User: Which surface does this antibody Fv cover on its target, an endospore appendages core domain-containing protein from Bacillaceae?

Target: MSSCNCSTTTLSCCPEKIFVQDQVCTPWQAVGDATAVTIPLFQNNINQNIIGTGFVKYEVGSATLPIQIVFLNSAGGTINTETVTLGSSLAFTIRRFDVIQAIIPIGADILFQGEFCITTRYSV

Starting Fv: VH: QVQLVQSGAEVKKPGASVKVSCKASGYYFTVFNMHWVRQAPGQGLEWMGWIQPLTGETNYAQKVQGRVTMTADTSTSTAYMDLRSLRSDDTAVYYCARLNYEGYMDVWGQGTTVTVSS VL: DIVMTQTPLSLSVTPGQPASISCKSSQSLLTLYGKTKLYWYLQKPGQPPQLLIYEASNRDSGVPDRFSGSGSGTDFTLKISRVEAEDVGIYYCMQKLQAPPTFGQGTKVEIK

In silico complex, binder last:
């Protein structure tokens, strides 16, 4: 927030920056097969830079088969990649991203499940 | 839009090597597996293997195990399939295909004809 | 390896008539969680394969509703309710339950 600069003859205040904050929570799942697969968790559909704080939980799967969480920018470049093991979660705060995805490993007939939540913030 | 553009046709002699490229655009290259499938003249489709471009992990069909190397260059969004010790029965059209988030090959390259002849 | 067997290998159809293609797998493609890892592709002349049906019965985006997939376990069928000239090509079934993914031999569909 910018501080206002006031004088004795003129009073002028800077407007506060307006932020929008949205939270989305959704379960995710996949049934494993002969291939590693990607699950979309979040896509930025707003033509603005956003800040996201949230988590990914990995609740059902295999103790020997971790998942990967991939954060992508608008150019399709990888910002960050994190590994989550069964029964664990990843908490994150990230900026200037467009896509969050999970990579599910090869695992024929294995059910992978969890939860994803994100709170996004952006200014108008 | 998602596109896979492959390198041009190759003519090789038995015992040589060929390296086919597959340039991806319109999607996040590093998170989707790239599959390679070939088709001999007048024959059906034969799966050759896949690579995960982010990790470099590969899985190869037994028939080509030991002769094939699949690689990916994330800086150019390009996958490569290098097949060595070519034989006449390697004559085929070679396709790259992206595995989508639903787990099926939804986008294919145009194909690269490799002819192995003496 | 899971063997995929298609019948017939060739099919000539009068335009506007139905067509039916059978695919049989050497073992069940049904997962414990109700997903069937069976896929149908069409390869039109001079083109790469394109997906028609995923998980036995679901049409891919943009696929006309004259295409339908059915079947369970080991026996699967692709039906075209009214064959059009653009449907000419080779149809393949594919399994993705177990590595390696494998294709049927293909069914060539032609117009009489």
């Amino acid at each position: 927030m910018s501080s206002c600069n006031c004088s004795t003859t003129t009073l002028s205040c800077c407007p506060e920056k307006i932020f929008v904050q949205d939270q989305v929570c959704t379960p995710w799942q996949a049934v494993g097969d002969a291939t590693a697969v990607t699950i979309p968790l979040f896509q930025n559909n707003i033509n603005q830079n956003i800040i996201g704080t949230g988590f990914v939980k990995y609740e059902v799967g295999s103790a020997t088969l971790p998942i990967q969480i991939v954060f992508l920018n608008s150019a399709g470049g990888t910002i960050n990649t994190e590994t989550v093991t069964l029964g664990s979660s990843l908490a994150f705060t990230i900026r200037r991203f467009d896509v969050i995805q999970a990579i599910i490993p090869i695992g024929a007939d294995i059910l992978f499940q969890g939860e994803f939540c994100i709170t996004t913030r952006y200014s108008v | 839009q998602v596109q896979l553009v492959q390198s041009g046709a190759e003519v090789k002699k038995p015992g040589a090597s060929v390296k086919v490229s597959c340039k991806a655009s319109g999607y996040y290259f590093t998170v989707f597996n790239m599959h390679w499938v070939r088709q001999a003249p007048g024959q059906g489709l034969e799966w050759m293997g896949w690579i995960q471009p982010l990790t470099g992990e590969t899985n190869y069909a037994q028939k080509v195990q030991g002769r094939v190397t699949m690689t990916a260059d994330t800086s150019t969004s390009t996958a490569y399939m290098d097949l060595r010790s070519l034989r006449s029965d390697d004559t085929a059209v070679y396709y790259c295909a992206r595995l989508n988030y639903e787990g099926y090959m939804d986008v294919w390259g145009q194909g690269t004809t490799v002819t192995v002849s003496s | 390896d899971i063997v995929m067997t298609q019948t017939p290998l060739s099919l000539s159809v009068t335009p506007g008539q139905p067509a039916s293609i059978s695919c049989k797998s050497s073992q069940s493609l049904l997962t414990l969680y109700g997903k069937t890892k069976l896929y149908w592709y069409l390869q039109k002349p001079g083109q790469p394969p394109q997906l028609l049906i995923y998980e036995a019965s679901n049409r891919d985006s943009g696929v006309p509703d004259r295409f339908s997939g059915s079947g369970s376990g080991t026996d699967f069928t692709l039906k075209i309710s009214r064959v059009e000239a653009e449907d000419v090509g080779i149809y393949y079934c594919m399994q993705k339950l177990q590595a390696p993914p494998t294709f049927g031999q293909g069914t060539k569909v032609e117009i009489k």

Advisor: It covers the target's D33–A36 loop, neighbouring strands bearing T38, V70 and Q101, and the stretch from I106 to L111. Numbering is sequential along each chain; binder residues carry VH or VL, and unprefixed residues are the target's. All structures and binding outcomes here are computed predictions, not measurements.

User: Does the VH V31I/N33W plus VL T31F variant bind more tightly than the start?

Advisor: No, predicted binding is far weaker. Originally, VH V31 touches T38 and Q101, VH N33 hydrogen-bonds to the A36 backbone, and VL T31 meets target V31. The variant has no reliable pose. All three side chains grow, so crowding is plausible.

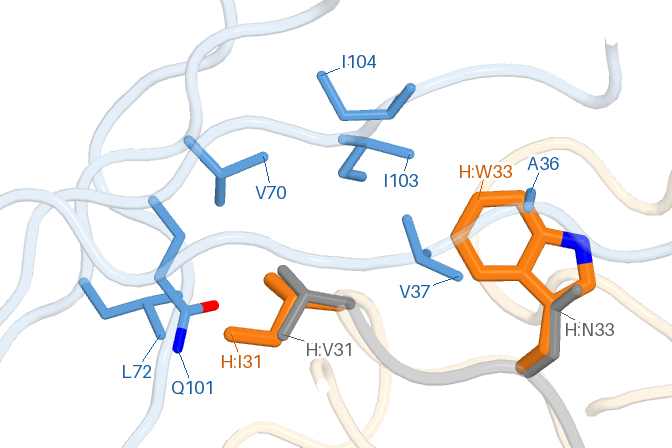
VH N33W/V31I overlaid on the earlier pose near target A36, V70 and Q101, with old side chains gray, new ones orange and target residues blue. The close-ups each come from a single predicted structure, whose polar contacts are dashed; the text counts only contacts that most of the models share.

User: Is VH T55L plus VL L97P likely to strengthen binding?

Advisor: No, it probably weakens it greatly. VH T55 only grazes Q68, and VL L97 grazes D33, A34 and A108. Such faint contacts don't explain the loss, and the new pose is uncertain, though proline might distort the loop carrying VL K96.

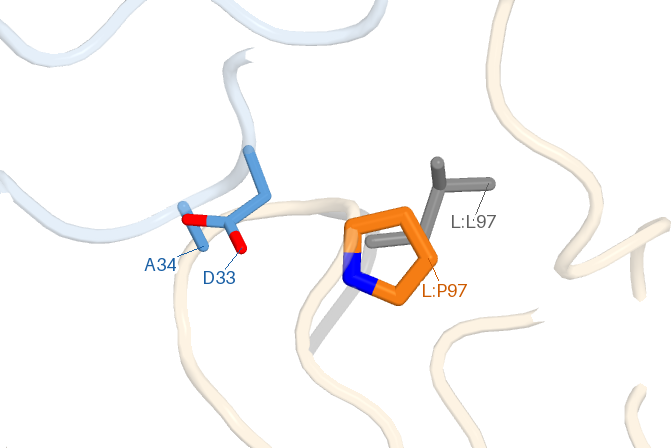
VL L97P overlaid on the earlier pose beside target D33 and A34.

User: Would VH L54F plus VL A99R make binding worse or better?

Advisor: Far worse, by prediction. VH L54 rests against V70 and VL A99 against A34. Larger replacements may not fit, but no dependable pose confirms this.

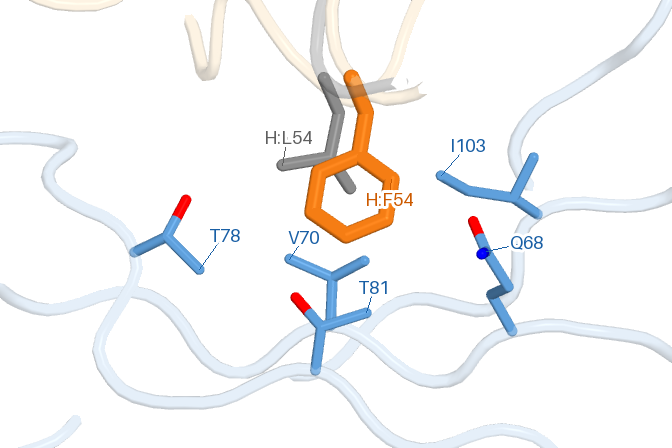
VH L54F overlaid on the earlier pose near target Q68, V70 and I103.

User: Does VL T31S/K96R tighten binding?

Advisor: No, modelled binding is much weaker. VL T31 touches target V31, while VL K96 forms a salt bridge with D33 and hydrogen bonds with T35 and the A34 backbone. The new contacts are unresolved; arginine keeps the charge but may not suit that geometry.

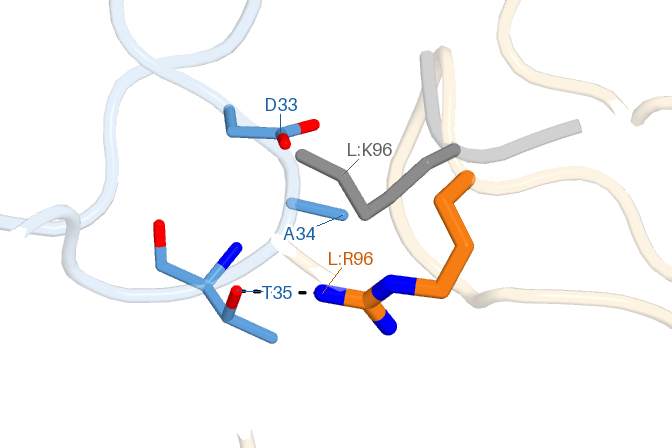
VL K96R with target D33, A34 and T35.

User: Is VH Q52R/G103R plus VL K35R likely to help?

Advisor: No, it probably weakens binding. VH Q52 and VH G103 skim I103 and V37 respectively, and VL K35 lies against target V31. The variant cannot be placed confidently; arginines may be awkward beside these nonpolar residues.

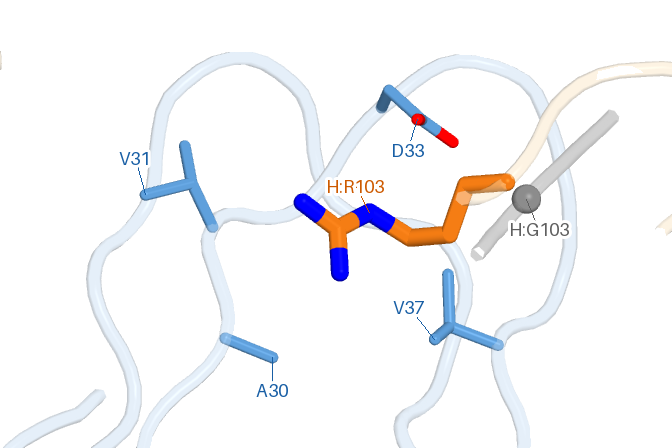
VH G103R near target V31, D33 and V37.

User: Would VH L99Q plus VL K96R be worse or better?

Advisor: Much worse, the prediction says. Both original residues contact T35, and no trustworthy pose emerges for their replacements. VL K96R now appears in two large losses, which casts suspicion without isolating it.

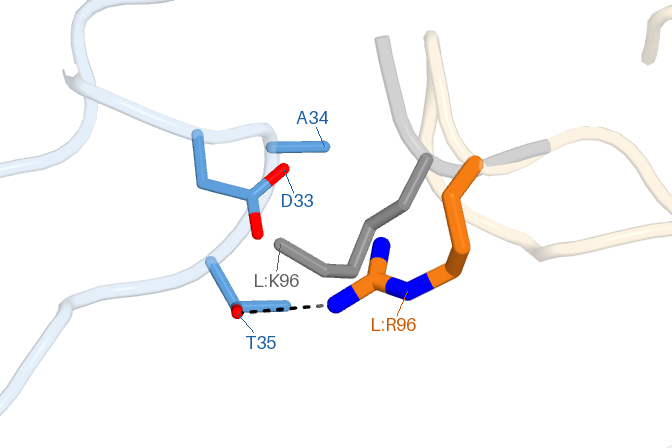
VL K96R beside the target's D33–T35 segment.

User: Does VH Y28F/T30A/L99Q bind more tightly?

Advisor: Yes, it is predicted to, and becomes the running best. VH Q99 keeps leucine's packing against T35 and adds hydrogen bonds to T35 and the A36 backbone, so an amide seems to suit this loop. VH F28 adds L72 to its G76 and V99 contacts, while VH A30 gives up a faint touch on L72. Elsewhere, VH W50 and VH L54 gain contacts, while VL K35 and VL K37 release target V31. No substitution earns sole credit.

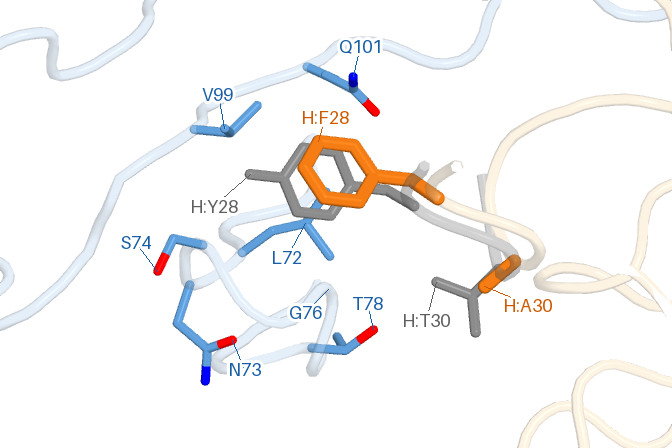
VH Y28F/T30A near target L72, G76 and V99.

User: Is adding VL K37W/L97M likely to strengthen binding?

Advisor: No, it is probably neutral, so neither is kept. VL W37 trades the D33 salt bridge for packing against target V31 and D33. VL M97 exchanges a backbone hydrogen bond with A34 for contact with D109, and VL K96 loses T35. New packing may offset the lost polar bonds.

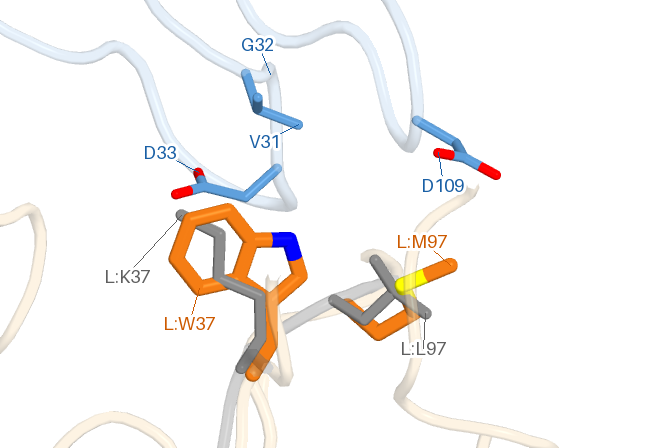
VL K37W/L97M with target V31, D33 and D109.

User: Would VL Y33R/K96H make binding worse or better?

Advisor: Far worse, as modelled. The substitutions remove VL Y33's ring from target V31 and L111, and VL K96's charge from D33. The resulting pose is unclear, but shorter, mostly neutral histidine is unlikely to keep that salt bridge.

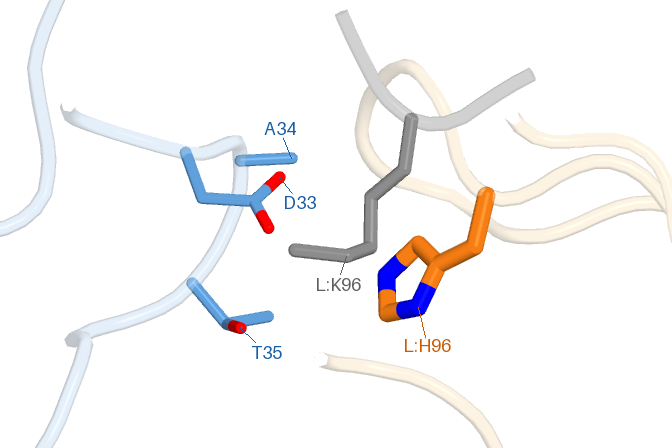
VL K96H with target D33, A34 and T35.

User: Does VH F28L/Y101H bind more tightly than the running best?

Advisor: No, computed binding is weaker. VH L28 keeps G76 but loses L72 and V99. VH H101 keeps P40 but loses T38 and the hydrogen bond to Q101. Both smaller side chains apparently lack reach.

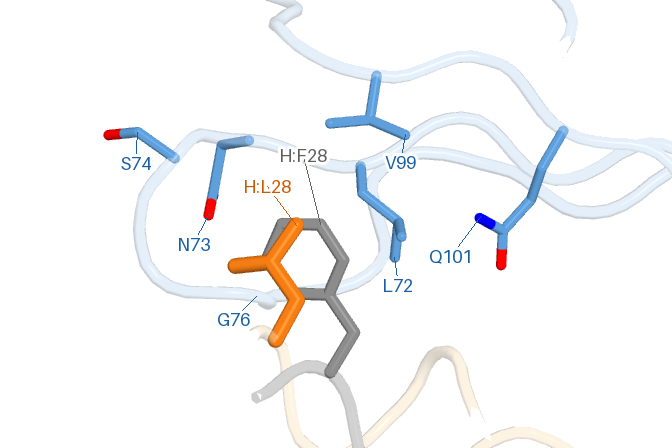
VH F28L near target L72, G76 and V99.

User: Is VH N33R/L54I likely to improve binding?

Advisor: No, a large drop is predicted. VH N33 bonds to the A36 backbone, and VH L54 nestles against V70 and I103. With no credible new pose, crowding by arginine or a poor fit of isoleucine's branch remains conjecture.

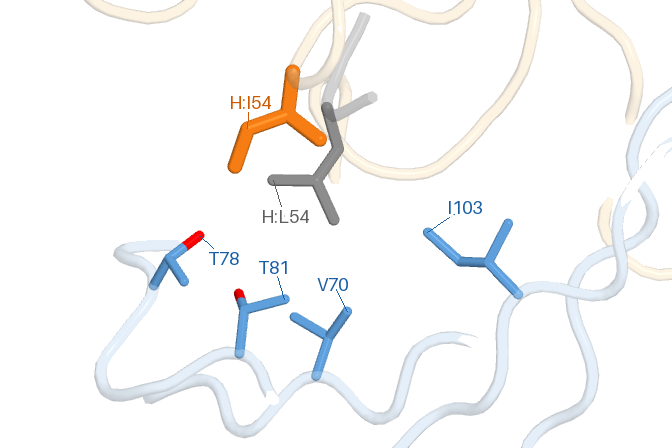
VH L54I overlaid on the earlier pose near target V70 and I103.

User: Would VH F28S plus VL K37Y hurt or help?

Advisor: It is expected to hurt badly. Serine only brushes L72 and G76, losing V99. Tyrosine bonds to the G32 backbone but forfeits the D33 salt bridge. Since the VL K37W variant lost that bridge without net cost, the missing VH ring is the likelier cause.

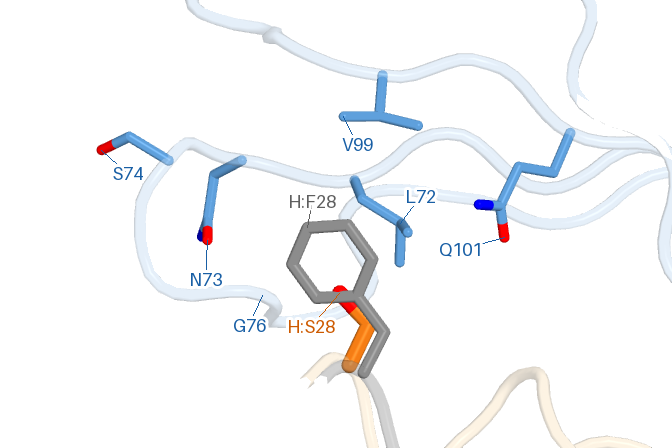
VH F28S near target L72, G76 and V99.

User: Does VH Y101N plus VL K37Q bind more tightly?

Advisor: No, predicted binding falls sharply. Asparagine removes the ring spanning T38, P40 and Q101, and glutamine removes a charge paired with D33. Either could matter; where the amides settle is uncertain.

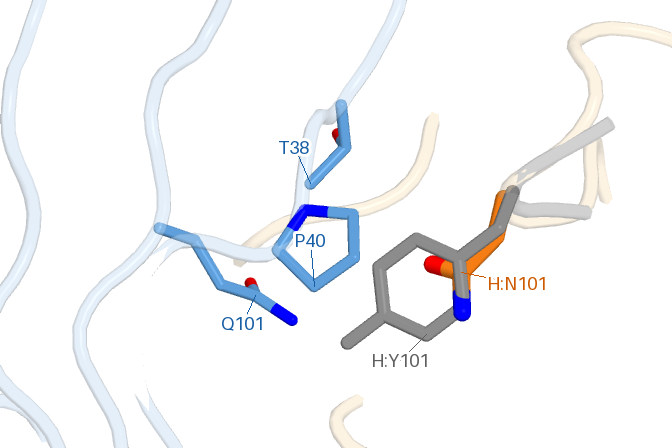
VH Y101N with target T38, P40 and Q101.

User: Is VH V31S/N59Y likely to strengthen binding?

Advisor: Yes, a large gain is predicted, making this the running best. VH S31 keeps the backbone bond to T38 and swaps valine's packing for a hydrogen bond to Q101. VH Y59 reaches I106, where asparagine had no lasting contact. VH N33 shifts from hydrogen bonding to packing at A36. Both the new polar bond and the covered hydrophobic surface may contribute.

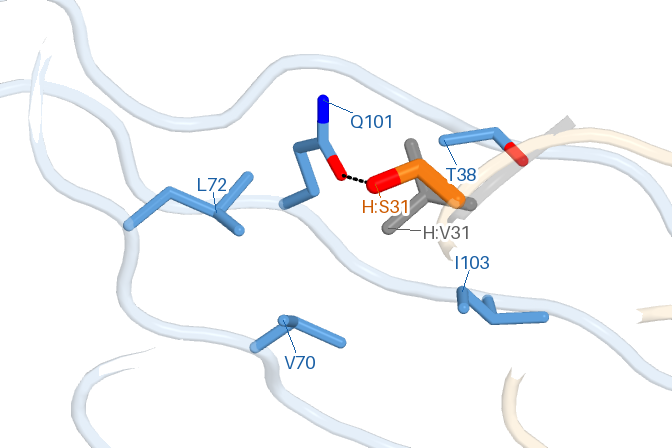
VH V31S near target T38, V70 and Q101.

User: Would adding VL L32P/K37R be worse or better?

Advisor: Worse, by prediction. Proline, which has no backbone NH, still touches D109 but loses the backbone hydrogen bond. Arginine leaves D33 for the backbone of target V31, and VL L97 loses its bond to A34. Together these losses probably outweigh the gains.

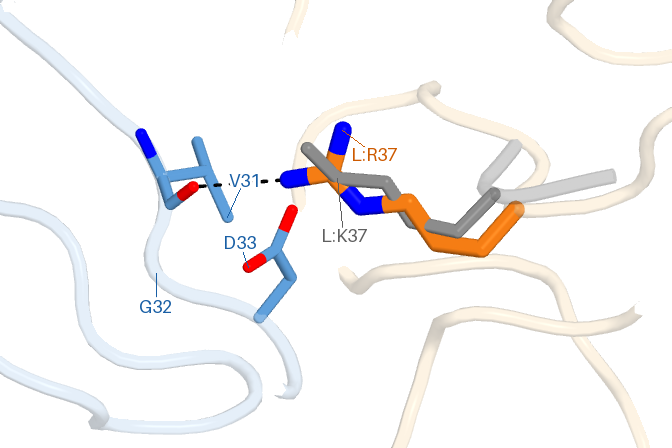
VL K37R with target V31, G32 and D33.

User: Does VH F28Y plus VL Q98T bind more tightly?

Advisor: Yes, modelled binding is tighter, and both are kept. VH Y28 retains L72, G76 and V99, drops S74 and adds a hydrogen bond to D98. VL T98, like glutamine before it, only skims A34 and A108. The hydroxyl looks the likelier contributor, although the starting tyrosine lacked this bond.

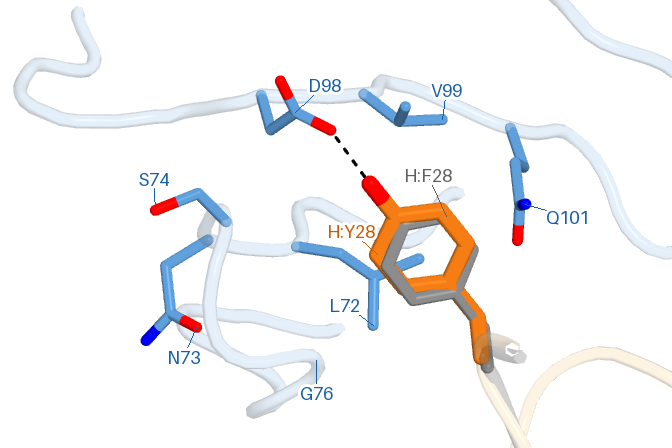
VH F28Y near target L72, D98 and V99.

User: Which design is best overall, and what does this target want?

Advisor: The best carries VH T30A/V31S/N59Y/L99Q and VL Q98T, with VH Y28 restored, and is predicted to bind far better than the start.

Its sequence: VH: QVQLVQSGAEVKKPGASVKVSCKASGYYFASFNMHWVRQAPGQGLEWMGWIQPLTGETYYAQKVQGRVTMTADTSTSTAYMDLRSLRSDDTAVYYCARQNYEGYMDVWGQGTTVTVSS VL: DIVMTQTPLSLSVTPGQPASISCKSSQSLLTLYGKTKLYWYLQKPGQPPQLLIYEASNRDSGVPDRFSGSGSGTDFTLKISRVEAEDVGIYYCMQKLTAPPTFGQGTKVEIK

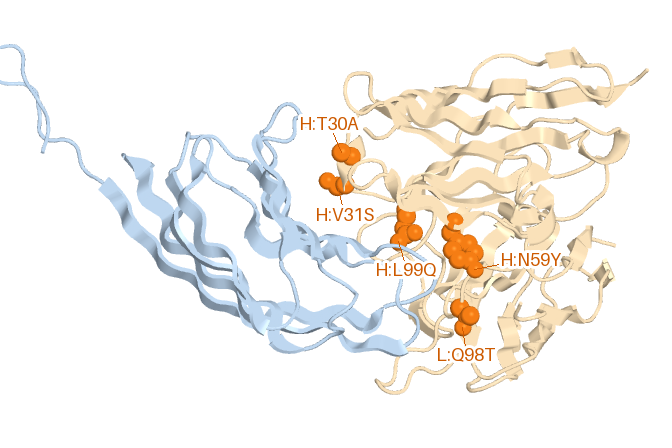
The final complex, with the target pale blue, the binder pale orange and side chains differing from the start as orange spheres.

The predictions favor polar partners around the D33–A36 loop: VL K96 and VL K37 for D33's charge, and VH Q99 for hydrogen bonds to T35 and A36. Small, polar VH S31 suits Q101, and VL L32 offers its backbone to D109.

On the surrounding nonpolar patches, they favor aromatics: VH Y28 on L72 and V99, VH Y101 on T38 and P40, VH W50 and VH Y59 on I106, and VL Y33 on target V31 and L111. VH L54 covers V70 and I103.

Because substitutions come in groups, individual blame is tentative, but the predictions disfavor shrinking the rings at VH 28 and VH 101, adding bulk at VH 33, putting proline at VL 32 or VL 97, and replacing VL K96, even with arginine.